# Shaping an antibody Fv against a Cro/CI family regulator

The target is a Cro/CI family transcriptional regulator from Enterococcus faecalis.

Target sequence: MESRLLFLRIKNNYTQSFVSNYIHCSQSAYSRYESGATMVPVDILVKLSLLYSTSVDYILCLTDNPECYTKLNCITISNRK

Starting Fv, with heavy (HC) and light (LC) chains each numbered sequentially: VH: QVQLQESGPGLVKPSETLSLTCTVSGFTISRYRLHWVRQAPGKGLEWLGVIRRNGSTYYNTPFTSRLTISVDTSKNQFSLKLSSVTAADTAVYYCARSSNMAITHWGQGTLVTVSS VL: EIVLTQSPDFQSVTPKEKVTITCRASQSLTSALHWYQQKPDQSPKLLIKHFKIRDSGIPSRFSGSGSGTDFTLTINSLEAEDAATYYCQQTYTYPYTFGQGTKLEIK

Computed backbone of the complex, before any changes:
């Protein structure tokens, strides 16, 4: 499936190791999520939306609006980005 | 193996509607954004628009009043309609699929000539 | 609308030489810049995504670099089959746009 995971990781200058550690999976599992070879579990999508301060819909290319829909998904969005 | 193939009339009269269909295989069509791109003879690539995974669309500014992109998941097809065509719409038309925001797969292209 | 300006428009090059093509954006793209190759009478083919990542199956002589507004496609040790037109594309914001193209020919 198509996602913005590669874009968001490169934009934030993160490694696959850093992101996989954040979501508590192996780097190889994260690599398969990022490429679209494996479907991303919902709980992992929620964690990634918090890491990137964006919506799950934006990650999944369902919208082009990068802003969070709720404050809980954007706890770190205190406009420091 | 991911494949996309354009089909439709190669000749369209001015003021009529250009209608193309892209038939896809090797992927679930609703899991990717789908694009139309064209190339006038001897010219560069021009992005026409996209249909998103949820069926919403975005069209390039010159085409917002003339272009319709739609999807039929039951047939593994998506389509382009461009109304009120002129000679300036003569081009090779490509259907395409993106992954990670880049266009990873292209159809072979089909030439559409607008002529009286 | 974001304008992508490629340089040069055309270049005649000798095999085995290093070739550099540039793409300048009218505003920052962060990383949403991609490179395509198009041979005569063929569909475009993705070479580099997100300015620096080779697509699957692309030879290692192709590389990409850059940041923000200035991006470079490099072909180390040009091969005869690399004669083509090269396009950059941005997918940072709508409408998505392509550069005007750079045509490479073999001397």

All structures and binding outcomes here are computed, and none has been tested by experiment.

## Trial 1

LC S31->W / LC I53->E alters a serine resting against target I10 and an isoleucine touching target L6 and I10. Predicted affinity decreases sharply from that of the starting design, which remains the baseline. The variant cannot be placed reliably on the target. A bulky indole may crowd this hydrophobic helix face, or a carboxylate may be costly to bury there.

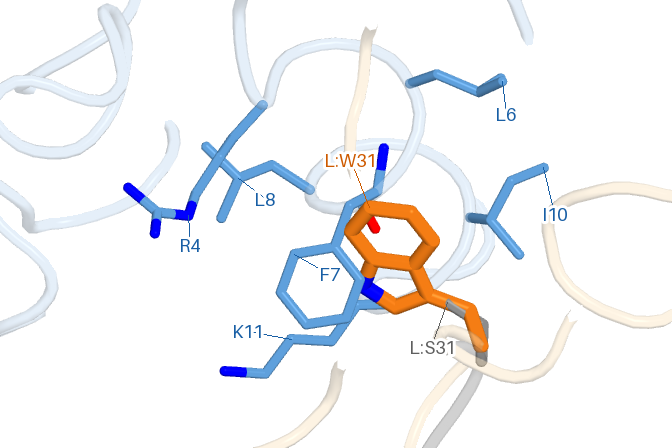
LC S31->W, laid onto the earlier design's pose near target F7, I10 and K11, with the old side chain gray, the new one orange and target residues blue. Here and below, any dashes link polar atoms that lie close in one sampled model; the discussion ignores those that don't recur across predictions.

## Trial 2

HC R52->Y / HC N100->Y / HC M101->N replaces three contacting residues. HC R52 forms a salt bridge with target D64, while HC N100 touches target L6 and hydrogen-bonds to the E34 backbone. HC M101 lies against target R4 and F7, its backbone bonding to E2.

The variant is a poorer predicted binder. HC Y52 meets target C61 and L62 and hydrogen-bonds to D64. HC Y100 touches target L6 and S35 without the E34 bond, and HC N101 keeps only target R4. Losing the methionine's hold on target F7 and E2 is one plausible cost.

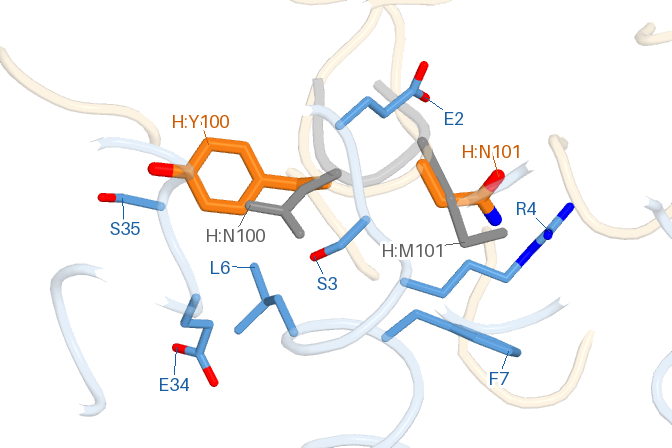
HC N100->Y / HC M101->N among target E2, R4, L6, F7, E34 and S35.

## Trial 3

In HC R53->L / HC N100->S, both outgoing residues hydrogen-bond to target backbone, the arginine at L60 and the asparagine at E34. The pair is expected to enhance affinity and enters the baseline. HC S100 preserves the bond to target E34 and the contact with L6, whereas HC L53 only grazes the target. Nearby, HC R52 settles against target L62 and HC N54 loses its bond to that residue. Serine may do the same job with less bulk, though neither mutation is tested alone.

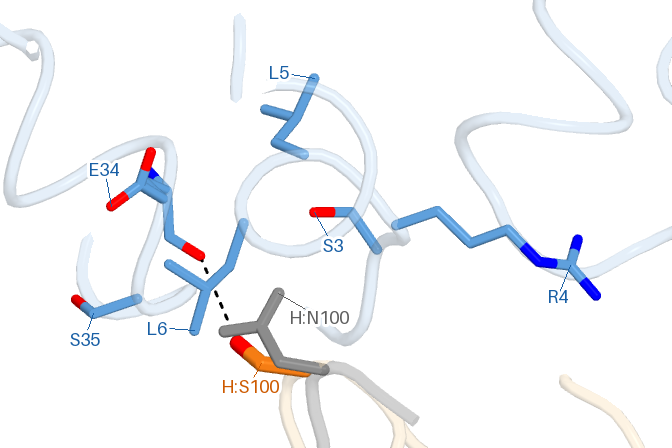
HC N100->S beside target L6, E34 and S35.

## Trial 4

HC S98->N / LC K49->Y / LC I53->W enlarges a serine that hydrogen-bonds to target E2 and puts aromatic rings at two positions touching target L6. The design is predicted to bind far more weakly and is set aside. No dependable complex emerges, so crowding around either target residue is only a possibility.

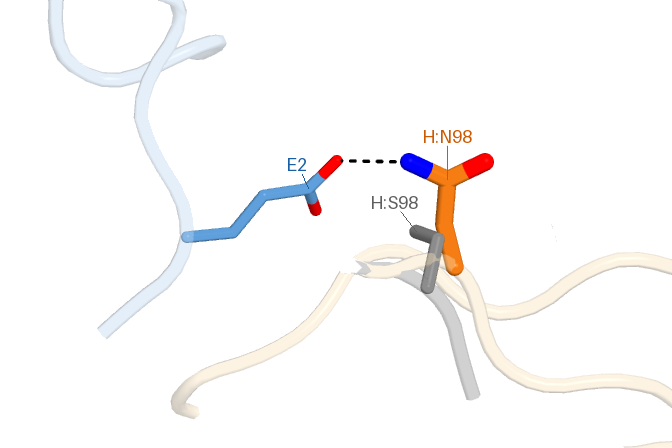
HC S98->N next to target E2.

## Trial 5

HC L53->F / HC S98->R / LC Y92->P exchanges the peripheral leucine, the serine bonded to target E2 and a tyrosine lying on target F7. Predicted affinity falls steeply. HC R98 forms a salt bridge with target E2 but approaches the positive R4, and the other new residues make no lasting contact. HC R31 and HC R33 lose their backbone bonds to target E2, suggesting that the long arginine disturbs a closely fitted network.

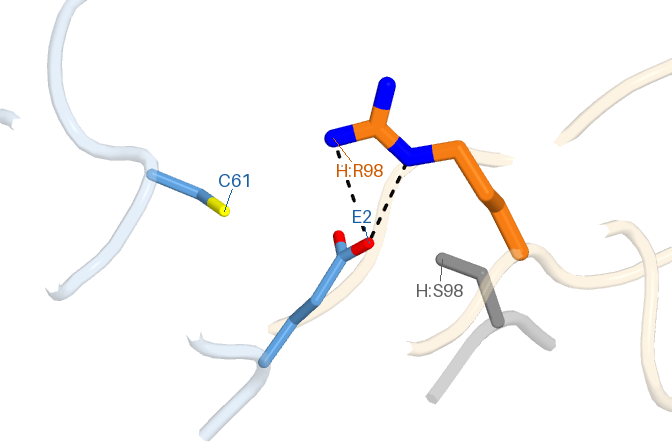
HC S98->R with target E2 and C61.

## Trial 6

The mutations are HC R31->V / HC M101->N / LC K52->F. HC R31 touches target M1 and M39, HC M101 covers target R4 and F7, and both bond to target E2 through their backbones. LC K52 has no stable partner. The result is a much poorer predicted binder, with no trustworthy binding geometry. As in trial 2, a short polar asparagine may be an inadequate substitute for methionine.

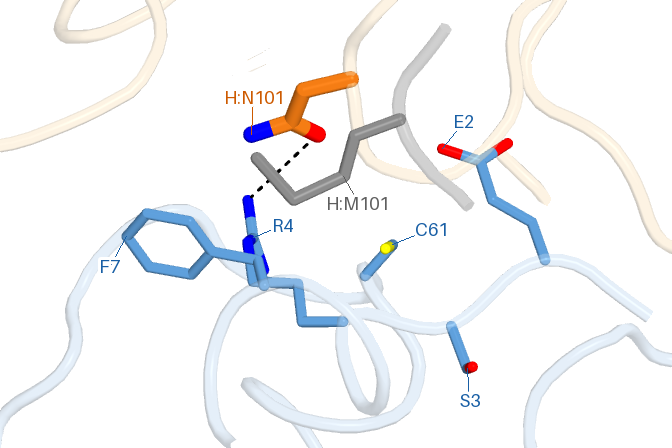
HC M101->N near target E2, R4 and F7.

## Trial 7

HC S100->Y / HC M101->D changes neighbors in CDR-H3, the first contacting target L6 and E34, the second target E2, R4 and F7. Together they are expected to reduce affinity greatly. The modelled complex is too uncertain to yield contacts. Aspartate might pair with target R4, but it offers little to F7, and tyrosine may be too large for the serine's place.

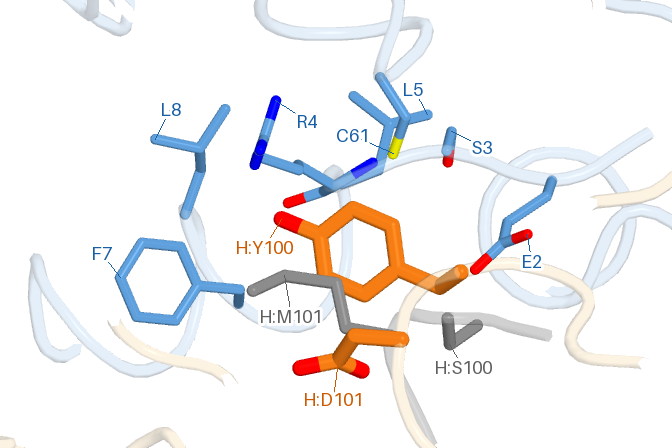
HC S100->Y / HC M101->D, laid onto the earlier design's pose near target E2, R4 and F7.

## Trial 8

HC R52->Y / HC S100->H / LC F51->V replaces an arginine contacting target L62 and D64, the serine at target L6 and E34, and a phenylalanine brushing target I10. Predicted affinity drops far below the baseline. HC Y52 touches target C61 and hydrogen-bonds to D64, HC H100 keeps the serine's contacts and adds target S35, and LC V51 sits clear. Contacts with target M1, L6 and L62 disappear elsewhere, hinting that the new rings fit at their neighbors' expense.

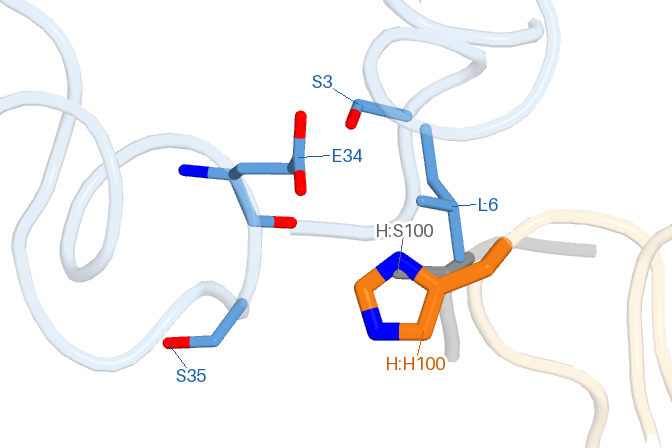
HC S100->H beside target L6, E34 and S35.

## Trial 9

HC S98->N / HC M101->Y / LC Y94->N revisits the serine bonded to target E2 and the methionine at target E2, R4 and F7, and removes a ring from target D64. Much weaker binding is predicted. Both asparagines form hydrogen bonds, HC N98 to target E2 and LC N94 to target D64. HC Y101, however, touches target L6 and none of the methionine's partners. A rigid ring probably cannot follow the path of that flexible side chain.

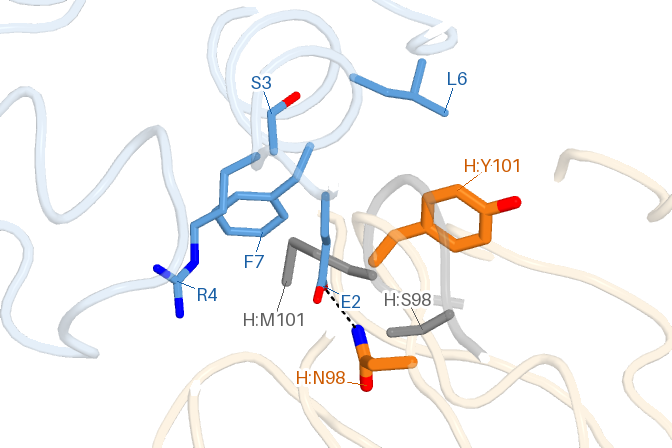
HC M101->Y / HC S98->N among target E2, R4, L6 and F7.

## Trial 10

Next comes HC Y32->F / HC R33->I / LC I53->N. HC Y32 lies against target M1 and E2 and bonds to the M1 backbone. HC R33 touches target C61 and holds E2 by a salt bridge and a backbone bond, while LC I53 touches target L6. Predicted affinity decreases greatly, and no convincing placement is found. The likely cost is twofold: polar groups vanish from the polar target terminus, and one appears beside a hydrophobic leucine.

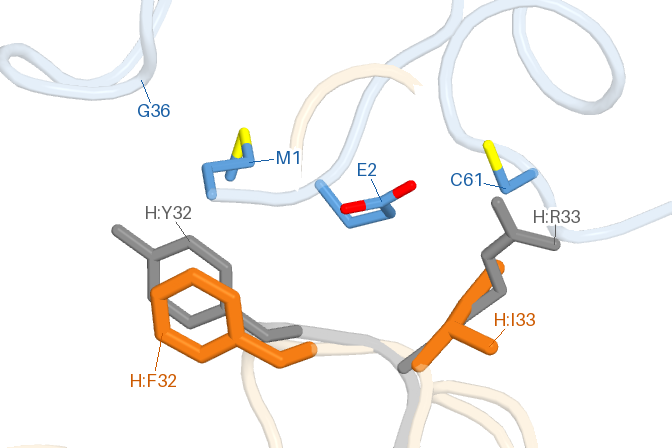
HC R33->I / HC Y32->F with target M1, E2 and C61.

## Trial 11

LC T30->D / LC S31->I / LC F51->A acts along the target helix, where the threonine grazes F7, the serine touches I10 and the phenylalanine just reaches I10. This design is predicted to bind more tightly and becomes the baseline.

LC D30 forms a salt bridge with target K11, LC I31 spans target F7, I10 and K11, and LC A51 makes no persistent contact. Charge pairing beside a broader hydrophobic contact plausibly outweighs the losses, which include the HC R52 salt bridge to target D64 and the HC S100 bond to target E34.

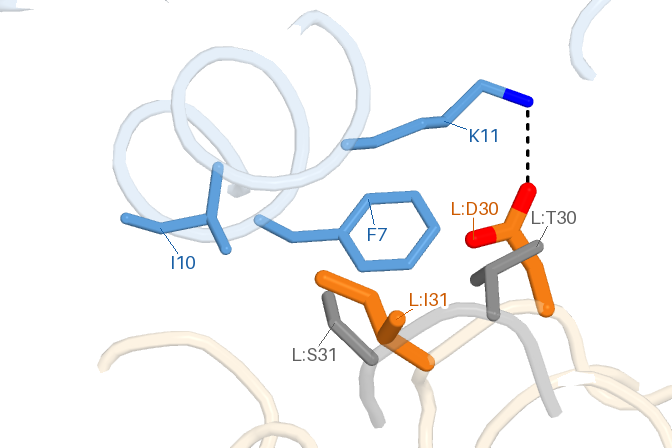
LC S31->I / LC T30->D facing target F7, I10 and K11.

## Trial 12

HC S100->K / LC I31->Q puts long polar side chains in place of the serine on target L6 and the isoleucine across target F7, I10 and K11. A large reduction in affinity is expected, and the binding geometry is unresolved. Lysine may be too long for the serine's site, while glutamine would give up the isoleucine's hydrophobic fit.

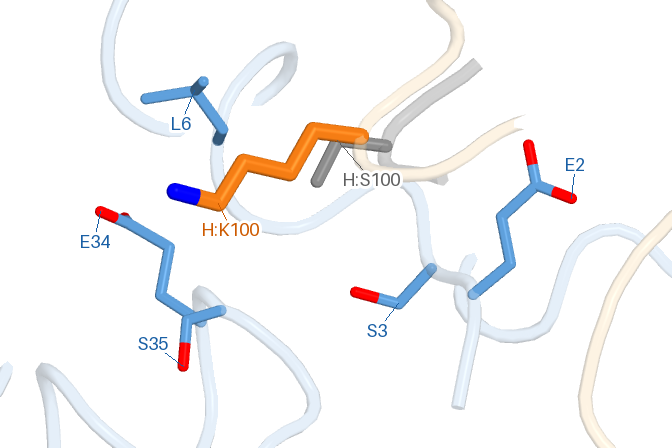
HC S100->K near target E2, L6 and E34.

## Trial 13

HC I29->V / HC R31->S / HC M101->D alters a residue with no regular target contact, the arginine on target M1 and M39, and the methionine at target E2, R4 and F7. Predicted affinity decreases. HC V29 stays out of contact, and HC S31 retains only its backbone bond to target E2. HC D101 gains a salt bridge with target R4 but loses F7 and the E2 bond, so the charge pair seems not to repay what is given up.

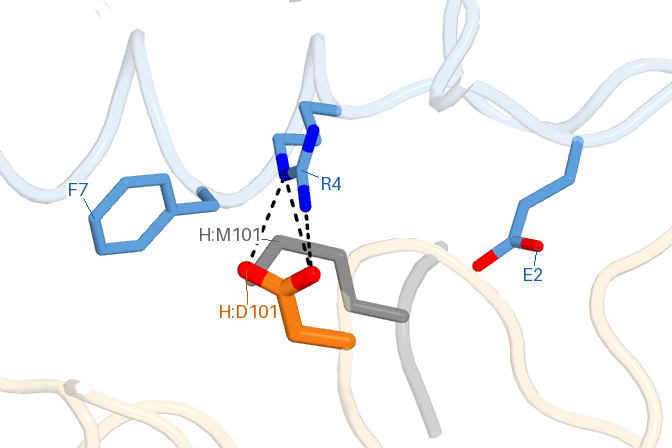
HC M101->D with target E2, R4 and F7.

## Trial 14

HC Y32->Q / HC R52->I removes the tyrosine holding target M1 and E2 and the arginine resting on target L62. The variant is a far poorer predicted binder. HC I52 maintains the contact with target L62, but HC Q32 only skims its partners, and HC R31 slips off target M1. A loosened grip on the target's N-terminus is the likelier cause.

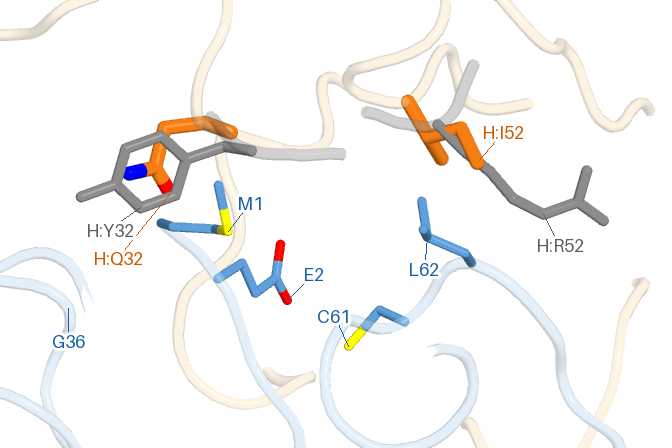
HC Y32->Q / HC R52->I near target M1, E2, C61 and L62.

## Trial 15

LC I53->L / LC T93->K / LC Y94->T swaps the isoleucine on target L6 and I10 and two residues near target D64, which the threonine grazes and the tyrosine both touches and bonds through its backbone. Predicted affinity increases, and all three mutations are carried forward.

LC L53 keeps both helix contacts, LC K93 remains marginal, and LC T94 retains the backbone bond. LC Y96 now meets target D64, and LC A32 regains target F7. A subtly better fit or added positive charge near the aspartate may help, but the contacts single out no cause.

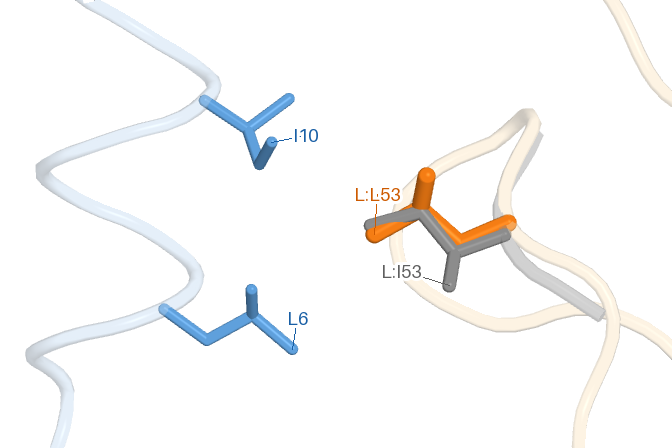
LC I53->L against target L6 and I10.

## Trial 16

HC R52->Y / HC M101->E replaces the arginine on target L62 and the methionine over target R4 and F7. The pair is expected to reduce affinity severely. HC Y52 hydrogen-bonds to target D64. HC E101 keeps the backbone bond to target E2 and forms a salt bridge with R4, but leaves F7 and brings its negative charge close to E2. Repulsion and lost hydrophobic contact probably outweigh the new bonds.

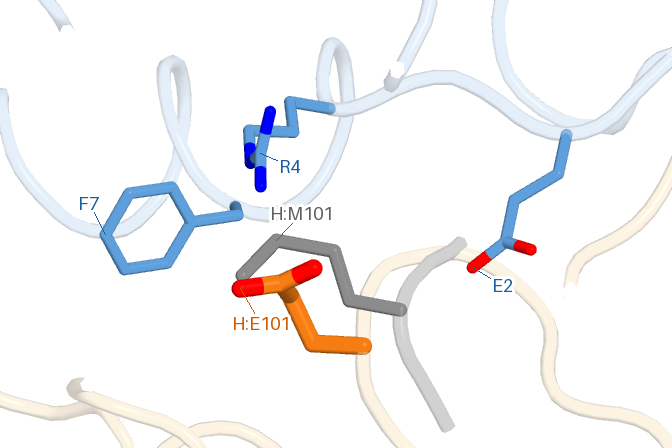
HC M101->E among target E2, R4 and F7.

## Trial 17

HC R31->S / LC K52->S shortens the arginine touching target M1 and M39 and a lysine at the fringe of target I10. Predicted affinity is essentially unchanged, and the baseline is kept. HC S31 loses target M39 but retains M1 and the backbone bond to E2, while LC S52 has no consistent partner. Both long side chains appear dispensable, which also suggests that HC R31->S is not the main liability in trial 13.

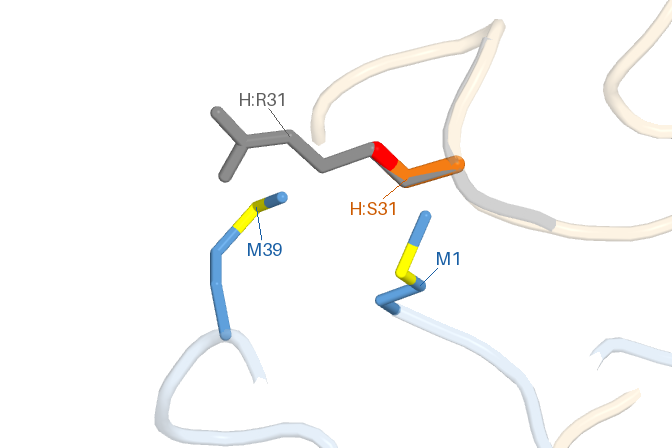
HC R31->S beside target M1 and M39.

## Trial 18

LC A32->Y / LC T94->K enlarges the alanine against target F7 and the threonine whose backbone bonds to target D64. The design is predicted to bind much more weakly and yields no reliable complex. Tyrosine may overfill a space suited to a methyl group, although an effect of the lysine cannot be excluded.

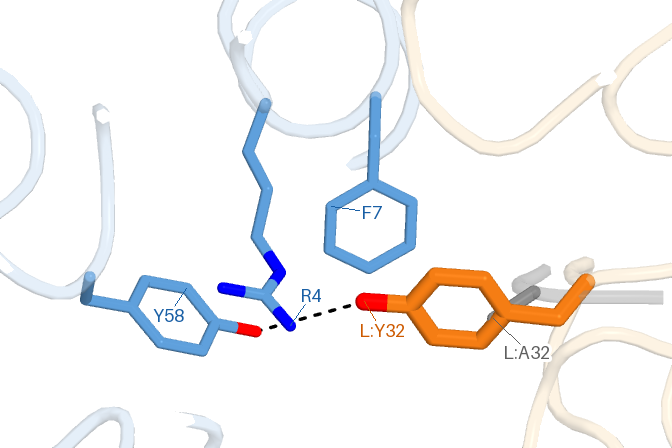
LC A32->Y near target R4, F7 and Y58.

## What the predictions favor

The best design comes from trial 15 and is a far better predicted binder than the start, with a confidently modelled interface. It carries HC R53->L / HC N100->S and LC T30->D / LC S31->I / LC F51->A / LC I53->L / LC T93->K / LC Y94->T.

Final sequence: VH: QVQLQESGPGLVKPSETLSLTCTVSGFTISRYRLHWVRQAPGKGLEWLGVIRLNGSTYYNTPFTSRLTISVDTSKNQFSLKLSSVTAADTAVYYCARSSSMAITHWGQGTLVTVSS VL: EIVLTQSPDFQSVTPKEKVTITCRASQSLDIALHWYQQKPDQSPKLLIKHAKLRDSGIPSRFSGSGSGTDFTLTINSLEAEDAATYYCQQTYKTPYTFGQGTKLEIK

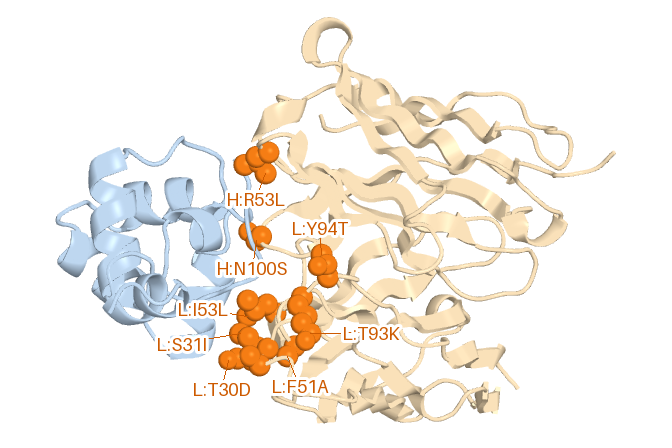
The whole final complex, with the target pale blue, the binder pale orange and side chains that differ from the start as orange spheres.

Because every trial combines mutations, preferences at single positions are inferences. At target M1 and E2, the predictions favor an intact polar network: tyrosine at HC 32, arginine at HC 33, a small serine at HC 98, and backbone bonds from HC 31, HC 33 and HC 101. Alongside it, they favor serine at HC 100 and a flexible, nonpolar methionine at HC 101 to cover target R4 and F7.

The target helix bearing L6, F7 and I10 is best matched by medium aliphatic side chains at LC 31 and LC 53 and alanine at LC 32, with aspartate at LC 30 facing target K11. On the target's later loop, HC R52 and HC N54 rest on L62, while LC Y96 and the LC T94 backbone hydrogen-bond to D64.

The predictions disfavor added bulk at HC 98, HC 100 and LC 32, tyrosine at HC 52, and tryptophan or sizable polar groups at LC 31 and LC 53. They also argue against gaining a salt bridge at the price of the contact with target F7 or the backbone bonds to target E2.